The site on this bacterial cupin type-1 domain-containing protein poses a problem of mixed charge. Basic and acidic residues lie close together along its strands, bordered by loops and a short helix, so a binder must accommodate both while displacing the water around them.

Target sequence: MLNVLQGIPYQAEGMGKRKLVDEKHLLVMQIALRAGQAVPQHNANSNVHLLVLSGEVTVTIDNDGHMLKQGDLLAVAFKSAMSIKNIGAQEATFLVIKTPNPCEMQK

Starting antibody Fv: VH: QVQLVQSGAEVKKPGASVKVSCKASGYTFTDYTIVWVRQAPGQGLEWMGDLKPKSDWTFYSENFKGRVTMTRDTSTSTVYMELSSLRSEDTAVYYCARARPNGSLFDHWGQGTLVTVSS VL: DIQMTQSPSSLSASVGDRVTITCQASQDIIDWLSWYQQKPGKAPKLLIYYAGQLEDGVPSRFSGSGSGQDYTLTISSLQPEDFATYYCLQDFQKPLTFGQGTKLEIK

Predicted complex (target, then binder):
């Protein structure tokens, strides 16, 4: 049993992260952002759902902005350009849920 | 406490197969991915593939696909890597390593197994 | 496939020197990068994970930095036991790929 609210990997420099599940049909990662930290833009390598566990983040998907707060769940389609930034004053952590595992998406 | 102990060195002829074992101890075997990495003499590290003992999910590098098979025996906490149709280029040290449950961080490595392929 | 290119291929330095080794990815790997040390005849040893996190038991003279495609391993004050070959590894997506290695020799 894994409690994702324990040992959250906040970092002084750059984003914190850890993989929580790494299986054929499911990859779950946790990202931890202090105020002002970001996940740089990249293309989604699977079908993604973002679930905010605490704090708030701004997610940009193909130039469309979304403000996510605790409990919000947002879908991001495969190959979409995605970036995430914590523009607030507090720490934020969220799950990145990928189905299937990116290595099974093959293209 | 965590240990990965590999089978001993092997000498093989071209065209043969080799099966290297990796016995895990000191942790819950089914919670960690086992990865195989090889290193030819004087060369860098090459990822071969991995096996998740709980789900029996394997994923192989394309460089070895069709020639490599990874299996496990959960009752003995052992992973096996079998490489077939051996060539002289397959002469290398073969390592097993443990990846942390939630990543590809190879925090413990076996001692390595030298496989020599010669005519 | 993600190509990892290390620089330099080899390096000579004196005890007490500050040493930097770089690793460049062919695409953004979002800090999914680790550094390994390998001494002759031994298995590799994990030093740094998630680009900048120091593995337990690794001396604090080792540090990692960088983001996106460009990552750096720094040894702030070289010690005699740091003579080794250093490898980066990306685990953003499979196939997992190592850099070609940097051999560090002590003058």
């Amino acid at each position: 049993m894994l409690n994702v609210l324990q040992g959250i990997p906040y970092q002084a420099e750059g984003m914190g992260k850890r993989k929580l599940v790494d299986e054929k049909h499911l990859l779950v990662m946790q990202i931890a952002l202090r105020a002002g930290q970001a996940v740089p833009q990249h293309n989604a390598n699977s079908n993604v759902h973002l679930l905010v566990l605490s704090g708030e983040v701004t997610v940009t998907i193909d130039n469309d902005g979304h403000m996510l707060k605790q409990g919000d769940l947002l879908a991001v389609a495969f190959k979409s350009a995605m970036s995430i930034k914590n523009i607030g004053a507090q720490e934020a952590t969220f799950l990145v849920i990928k189905t299937p595992n990116p290595c099974e998406m093959q293209k | 406490q965590v240990q990965l102990v590999q089978s001993g060195a092997e000498v093989k002829k071209p065209g043969a197969s080799v099966k290297v074992s990796c016995k895990a101890s000191g942790y819950t075997f089914t919670d960690y991915t086992i990865v195989w990495v090889r290193q030819a003499p004087g060369q860098g590290l090459e990822w071969m593939g991995d096996l998740k003992p709980k789900s029996d999910w394997t994923f192989y590098s394309e460089n070895f696909k069709g020639r490599v098979t990874m299996t496990r025996d959960t009752s003995t906490s052992t992973v096996y890597m079998e490489l077939s149709s051996l060539r002289s280029e397959d002469t290398a040290v073969y390592y097993c390593a443990r990846a942390r449950p939630n990543g590809s961080l190879f925090d413990h490595w076996g001692q390595g197994t030298l496989v020599t392929v010669s005519s | 496939d993600i190509q990892m290119t290390q620089s330099p291929s080899s390096l000579s330095a004196s005890v007490g020197d500050r040493v930097t080794i770089t690793c460049q990815a062919s695409q953004d790997i979002i800090d999914w990068l680790s550094w390994y040390q390998q001494k002759p005849g031994k298995a590799p040893k994990l030093l740094i994970y998630y680009a900048g996190q120091l593995e337990d038991g690794v001396p604090s003279r080792f540090s990692g930095s960088g983001s996106g495609q460009d990552y750096t391993l720094t040894i702030s004050s070289l010690q005699p036991e740091d003579f080794a070959t250093y490898y980066c590894l990306q685990d953003f997506q499979k196939p997992l790929t190592f850099g070609q290695g940097t051999k560090l020799e002590i003058k």

All structures and outcomes here were computed, and no affinity was measured. Residues are numbered sequentially along each chain, not by an antibody scheme. The starting Fv was the first lead.

## Design 1

Heavy-chain Trp57→Val + Asn102→Glu produced essentially unaltered predicted binding, and the pair was not kept. Tryptophan had rested against target Glu23, Lys24, Asn101 and Cys103 and hydrogen-bonded to Glu104, whereas valine made no lasting contact. Heavy-chain Ser55 also lost its bond to target Glu23. Possibly in compensation, heavy-chain Phe59 reached target Glu23 and Lys24, while the new glutamate met target Arg18 and preserved the backbone bond with Lys19.

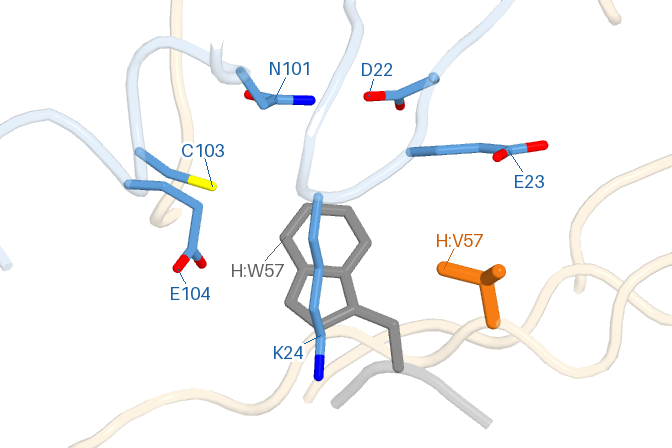
Heavy-chain Trp57→Val (old side chain gray, new orange), with target Asp22, Glu23, Lys24, Asn101, Cys103 and Glu104 in blue. These views use one predicted model apiece and draw its polar contacts as dashes; the text counts only contacts that most of the models share.

## Design 2

The heavy-chain Ser55→Thr variant's affinity was estimated to be lower than the current lead's. Serine had hydrogen-bonded to target Glu23, which threonine only grazed. Both carry a hydroxyl, so the added methyl group may have turned it away from the carboxylate.

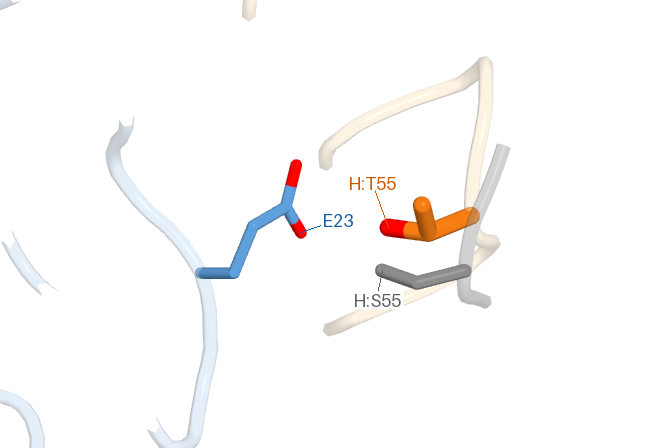
Heavy-chain Ser55→Thr beside target Glu23.

## Design 3

Carrying light-chain Gln93→Tyr, the modelled complex appeared far less stable than the current lead. Glutamine had hydrogen-bonded to target Asn45. The tyrosine could not be placed reliably, so a poor fit of its rigid ring remained conjecture.

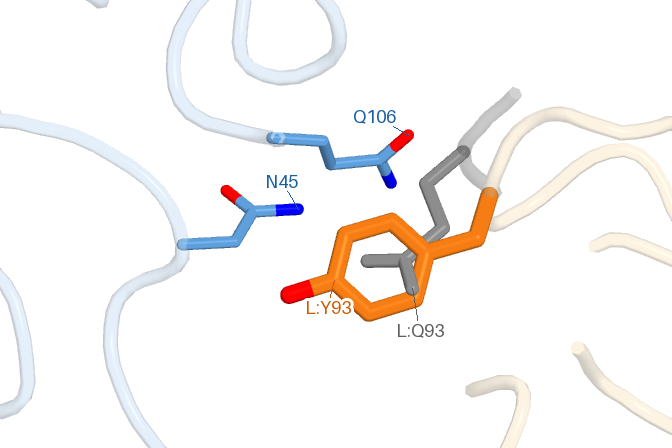
Light-chain Gln93→Tyr with target Asn45 and Gln106.

## Design 4

With the current lead as the baseline, heavy-chain Asn102→Gln kept predicted affinity about level and was not adopted. Packing against target Lys19 and Leu20 disappeared, but the backbone-to-backbone hydrogen bond with Lys19 survived. Such a bond needs no particular side chain, which probably explained the tolerance.

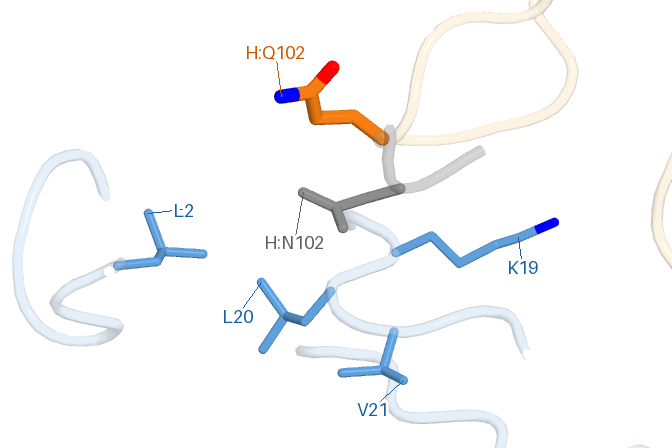
Heavy-chain Asn102→Gln with target Leu2, Lys19, Leu20 and Val21.

## Design 5

What heavy-chain Ser55→Ala produced was much weaker predicted binding. Alanine lacks the hydroxyl that had bonded to target Glu23. Its placement was uncertain, but together with the threonine result, the loss suggested that a precisely oriented hydroxyl mattered more than small size alone.

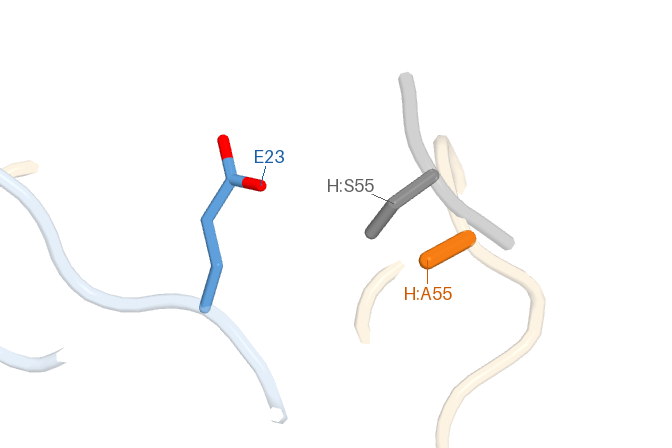
Heavy-chain Ser55→Ala beside target Glu23.

## Design 6

The heavy-chain Tyr32→His variant's affinity was estimated to exceed that of the current lead, which it replaced. Neither ring at this CDR-H1 position made sustained contact with the target, so the contacts did not explain the gain.

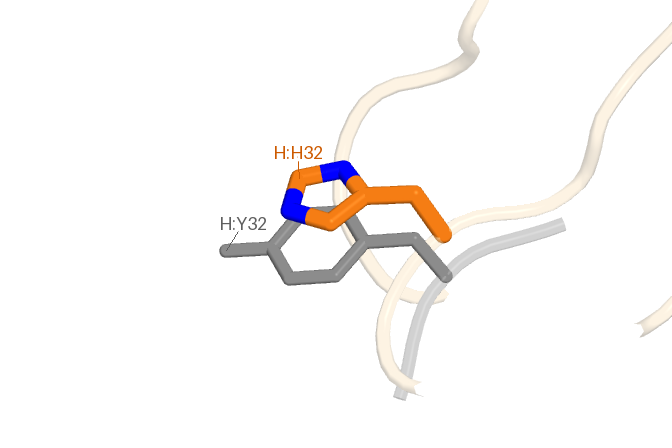
Heavy-chain Tyr32→His, with no target residue near enough to draw.

## Design 7

With light-chain Leu96→Tyr, the modelled complex appeared more stable than the current lead, and the swap was kept. Leucine in CDR-L3 had made no persistent contact, whereas tyrosine hydrogen-bonded to target Lys19, as heavy-chain Ser104 now did too. Hydroxyl oxygens suit a lysine's ammonium group. The new bonds apparently outweighed the loss of heavy-chain Lys52's salt bridge to target Asp22 and of heavy-chain Asn102's packing against target Lys19.

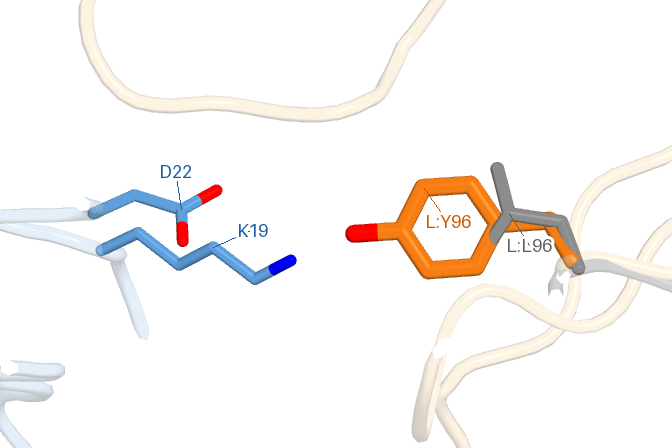
Light-chain Leu96→Tyr with target Lys19 and Asp22.

## Design 8

Relative to the current lead, heavy-chain Ser55→Arg sharply lowered predicted affinity. Despite its complementary charge, arginine scarcely reached target Glu23, and serine's hydrogen bond was gone. Heavy-chain Lys52 regained its salt bridge to target Asp22 but lost its hold on that residue's backbone and on Glu23, suggesting that the long side chain disturbed CDR-H2.

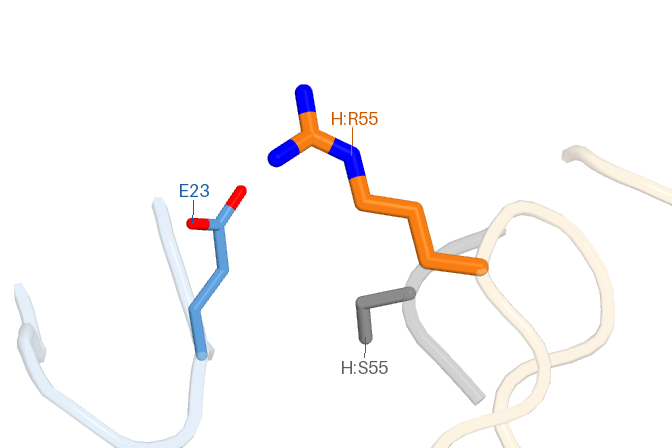
Heavy-chain Ser55→Arg beside target Glu23.

## Design 9

Light-chain Lys94→Arg produced tighter predicted binding and was carried forward. Arginine retained lysine's contact with target Cys103 and added a salt bridge to Asp22, plausibly because its broad guanidinium group pairs well with a carboxylate. Heavy-chain Lys52 also bridged to target Asp22 again, and heavy-chain Phe59 met target Lys107.

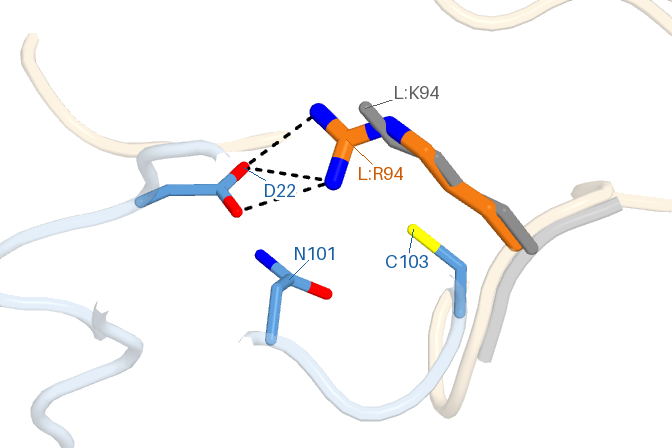
Light-chain Lys94→Arg with target Asp22, Asn101 and Cys103.

## Design 10

The heavy-chain Phe59→Tyr variant's affinity was estimated to be close to the current lead's, and phenylalanine stayed. Both rings lay against target Cys103. The added hydroxyl found no target partner, and losing contact with target Lys107 seemed to cost little.

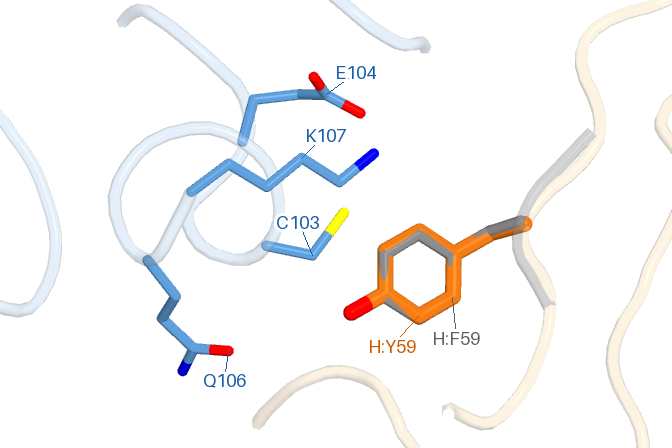
Heavy-chain Phe59→Tyr with target Cys103, Glu104, Gln106 and Lys107.

## Design 11

Carrying heavy-chain Ser55→Arg, now alongside light-chain Arg94, the modelled complex appeared less stable than the current lead. A glancing contact again replaced the hydrogen bond to target Glu23. Heavy-chain Lys52 lost its bond to the target Asp22 backbone, and heavy-chain Trp57 left target Asn101 and Cys103, again consistent with a disturbed loop.

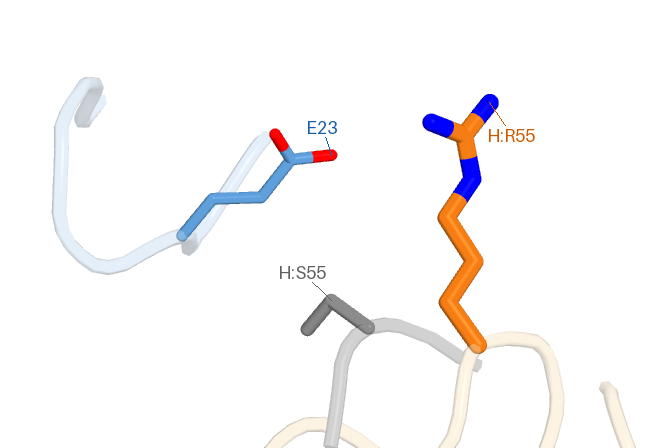
Heavy-chain Ser55→Arg with target Glu23.

## Design 12

Against the current lead, heavy-chain Asn102→Gly left predicted affinity near baseline and was not retained. Asparagine in this lead had touched target Leu20 and bonded to its backbone, while glycine only skimmed target Lys19, Leu20 and Asp22. As with glutamine, the side chain's identity seemed to matter little.

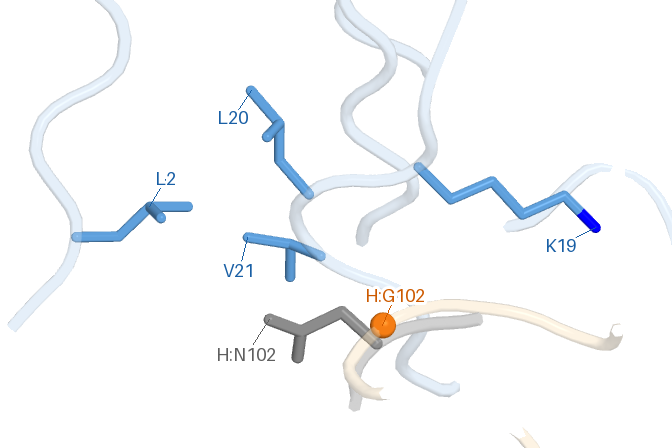
Heavy-chain Asn102→Gly with target Leu2, Lys19, Leu20 and Val21.

## Design 13

What light-chain Asp91→Tyr produced was far weaker predicted binding. Its backbone bond to target Lys19 persisted, and light-chain Tyr50 gained a bond to the target Lys17 backbone, so the contacts did not account for the drop. Replacing a negative charge with a bulky ring near that lysine pair was a possible cause.

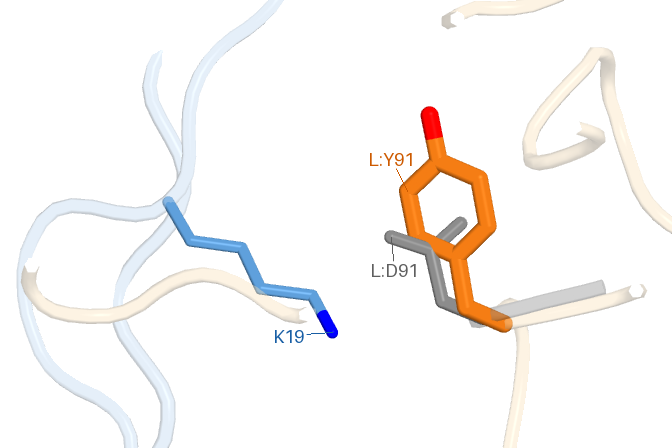
Light-chain Asp91→Tyr beside target Lys19.

## Design 14

The heavy-chain Ser104→Gly variant's estimated affinity was similar to that of the current lead, which remained in place. Serine's hydrogen bond to target Lys19 vanished, but light-chain Asp91 formed a salt bridge with that lysine, perhaps substituting for it. Heavy-chain Asn102 shifted from target Leu20 to Lys19 and Asp22.

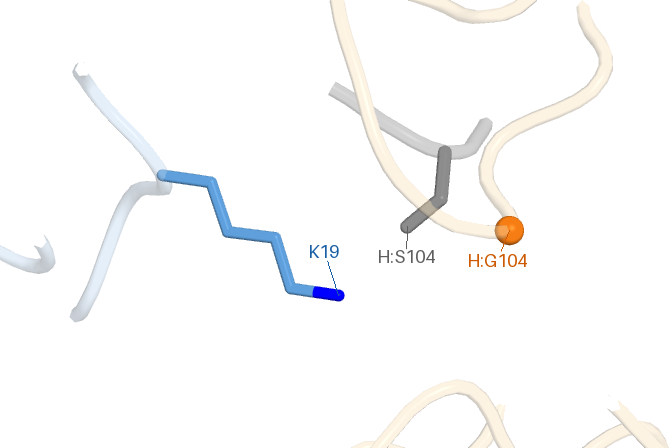
Heavy-chain Ser104→Gly beside target Lys19.

## Design 15

With heavy-chain Gly103→Ser + light-chain Phe92→Trp, the modelled complex appeared more stable than the current lead, and both swaps were kept. Phenylalanine had contacted target Asn45, and the larger indole covered His42 as well. Serine, like glycine, hardly touched target Lys19, although neighbouring heavy-chain Asn102 now bonded to that residue's backbone. Either broader packing or a repositioned CDR-H3 could have helped, as neither swap was tested alone.

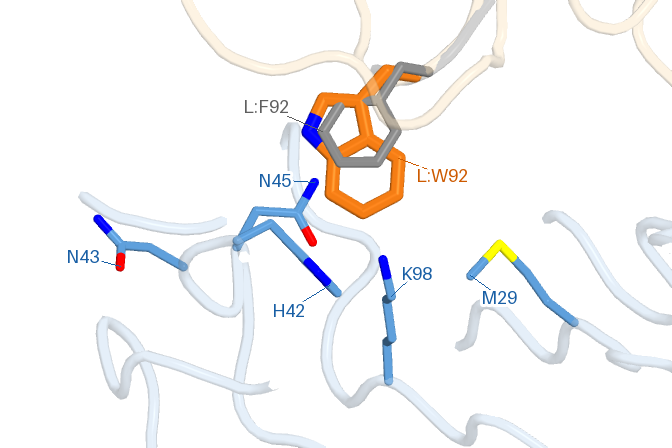
Light-chain Phe92→Trp with target Met29, His42, Asn43, Asn45 and Lys98.

## Design 16

With the current lead as the baseline, heavy-chain Lys52→His + light-chain Trp92→Glu held predicted affinity roughly steady and was not adopted. Histidine kept the bond to the target Asp22 backbone but lost the salt bridge and packing there. Glutamate exchanged tryptophan's packing for a hydrogen bond to target Asn45 and a salt bridge to Lys98. Gains and losses may have cancelled.

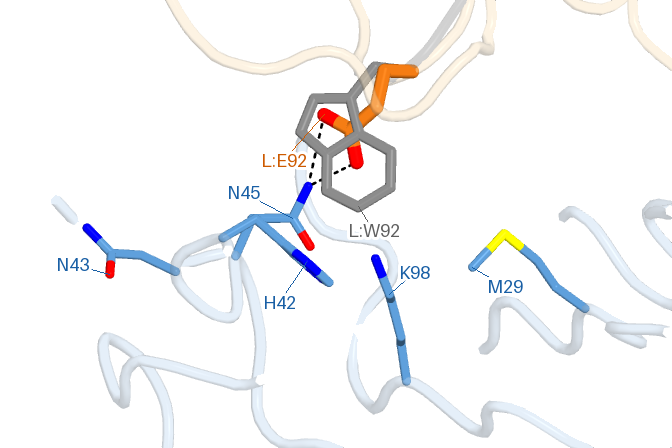
Light-chain Trp92→Glu with target Met29, His42, Asn43, Asn45 and Lys98.

## Design 17

Heavy-chain Ser103→Phe produced weaker predicted binding. Where serine had only brushed target Lys19, the ring settled against Arg18. Heavy-chain Asn102 gained contact with target Leu20 but lost its bonds to the Lys19 backbone. The added packing apparently did not repay the loss of hydrogen bonding to this strand.

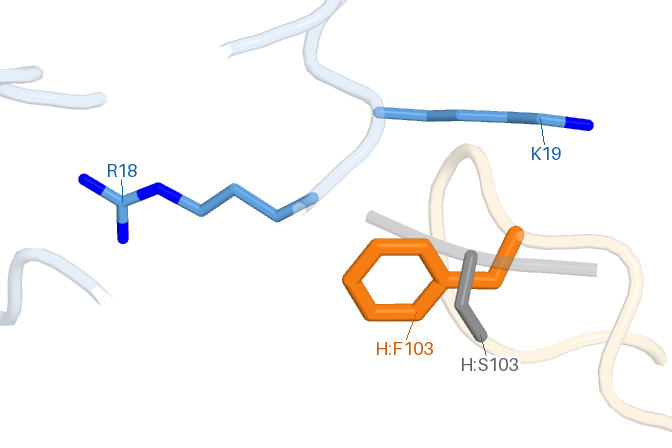
Heavy-chain Ser103→Phe with target Arg18 and Lys19.

## Design 18

The affinity of the light-chain Asp31→Asn + Trp92→Val variant was estimated to be far below the current lead's. Asparagine preserved the backbone bond to target Lys17 but removed a negative charge near it. Valine lost tryptophan's contact with target His42 and scarcely reached Asn45. Lost packing was the more visible change, although either swap could have been responsible.

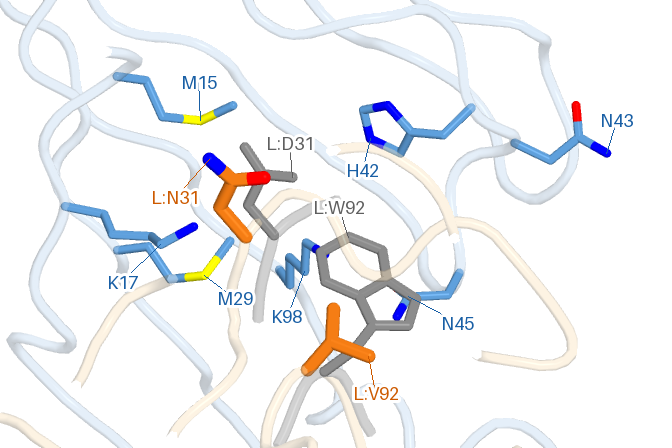
Light-chain Asp31→Asn + Trp92→Val with target residues including Lys17, His42 and Asn45.

## The resulting Fv

Design 15 was the best overall, with predicted binding far better than at the start. It carried heavy-chain Tyr32→His + Gly103→Ser and light-chain Phe92→Trp + Lys94→Arg + Leu96→Tyr.

Final sequence: VH: QVQLVQSGAEVKKPGASVKVSCKASGYTFTDHTIVWVRQAPGQGLEWMGDLKPKSDWTFYSENFKGRVTMTRDTSTSTVYMELSSLRSEDTAVYYCARARPNSSLFDHWGQGTLVTVSS VL: DIQMTQSPSSLSASVGDRVTITCQASQDIIDWLSWYQQKPGKAPKLLIYYAGQLEDGVPSRFSGSGSGQDYTLTISSLQPEDFATYYCLQDWQRPYTFGQGTKLEIK

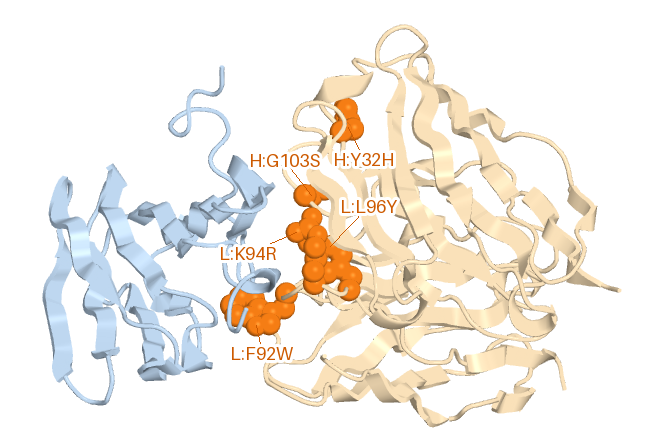
The final complex, with the target pale blue, the binder pale orange and side chains changed from the start as orange spheres.

## What the predictions favored

The predictions favored several partners for each of two target charges. Target Lys19 was met by light-chain Asp91 and Tyr96 and heavy-chain Ser104, with light-chain Trp32 alongside and heavy-chain Asn102 holding its backbone. Target Asp22 paired with light-chain Arg94 and heavy-chain Lys52. At neighbouring target Glu23, the small hydrogen-bond donor heavy-chain Ser55 outperformed threonine, alanine and arginine.

Light-chain position 92 seemed to suit a broad aromatic over target His42 and Asn45, or possibly a glutamate reaching Lys98, though all evidence came from paired swaps. Heavy-chain His32 was favored for no visible reason. Heavy-chain positions 59, 102 and 104 tolerated the swaps tried, as did 57 within a pair.

The predictions argued against replacing heavy-chain Ser55, against bulky rings at light-chain positions 91 and 93 or heavy-chain position 103, and against combining light-chain Asn31 with Val92.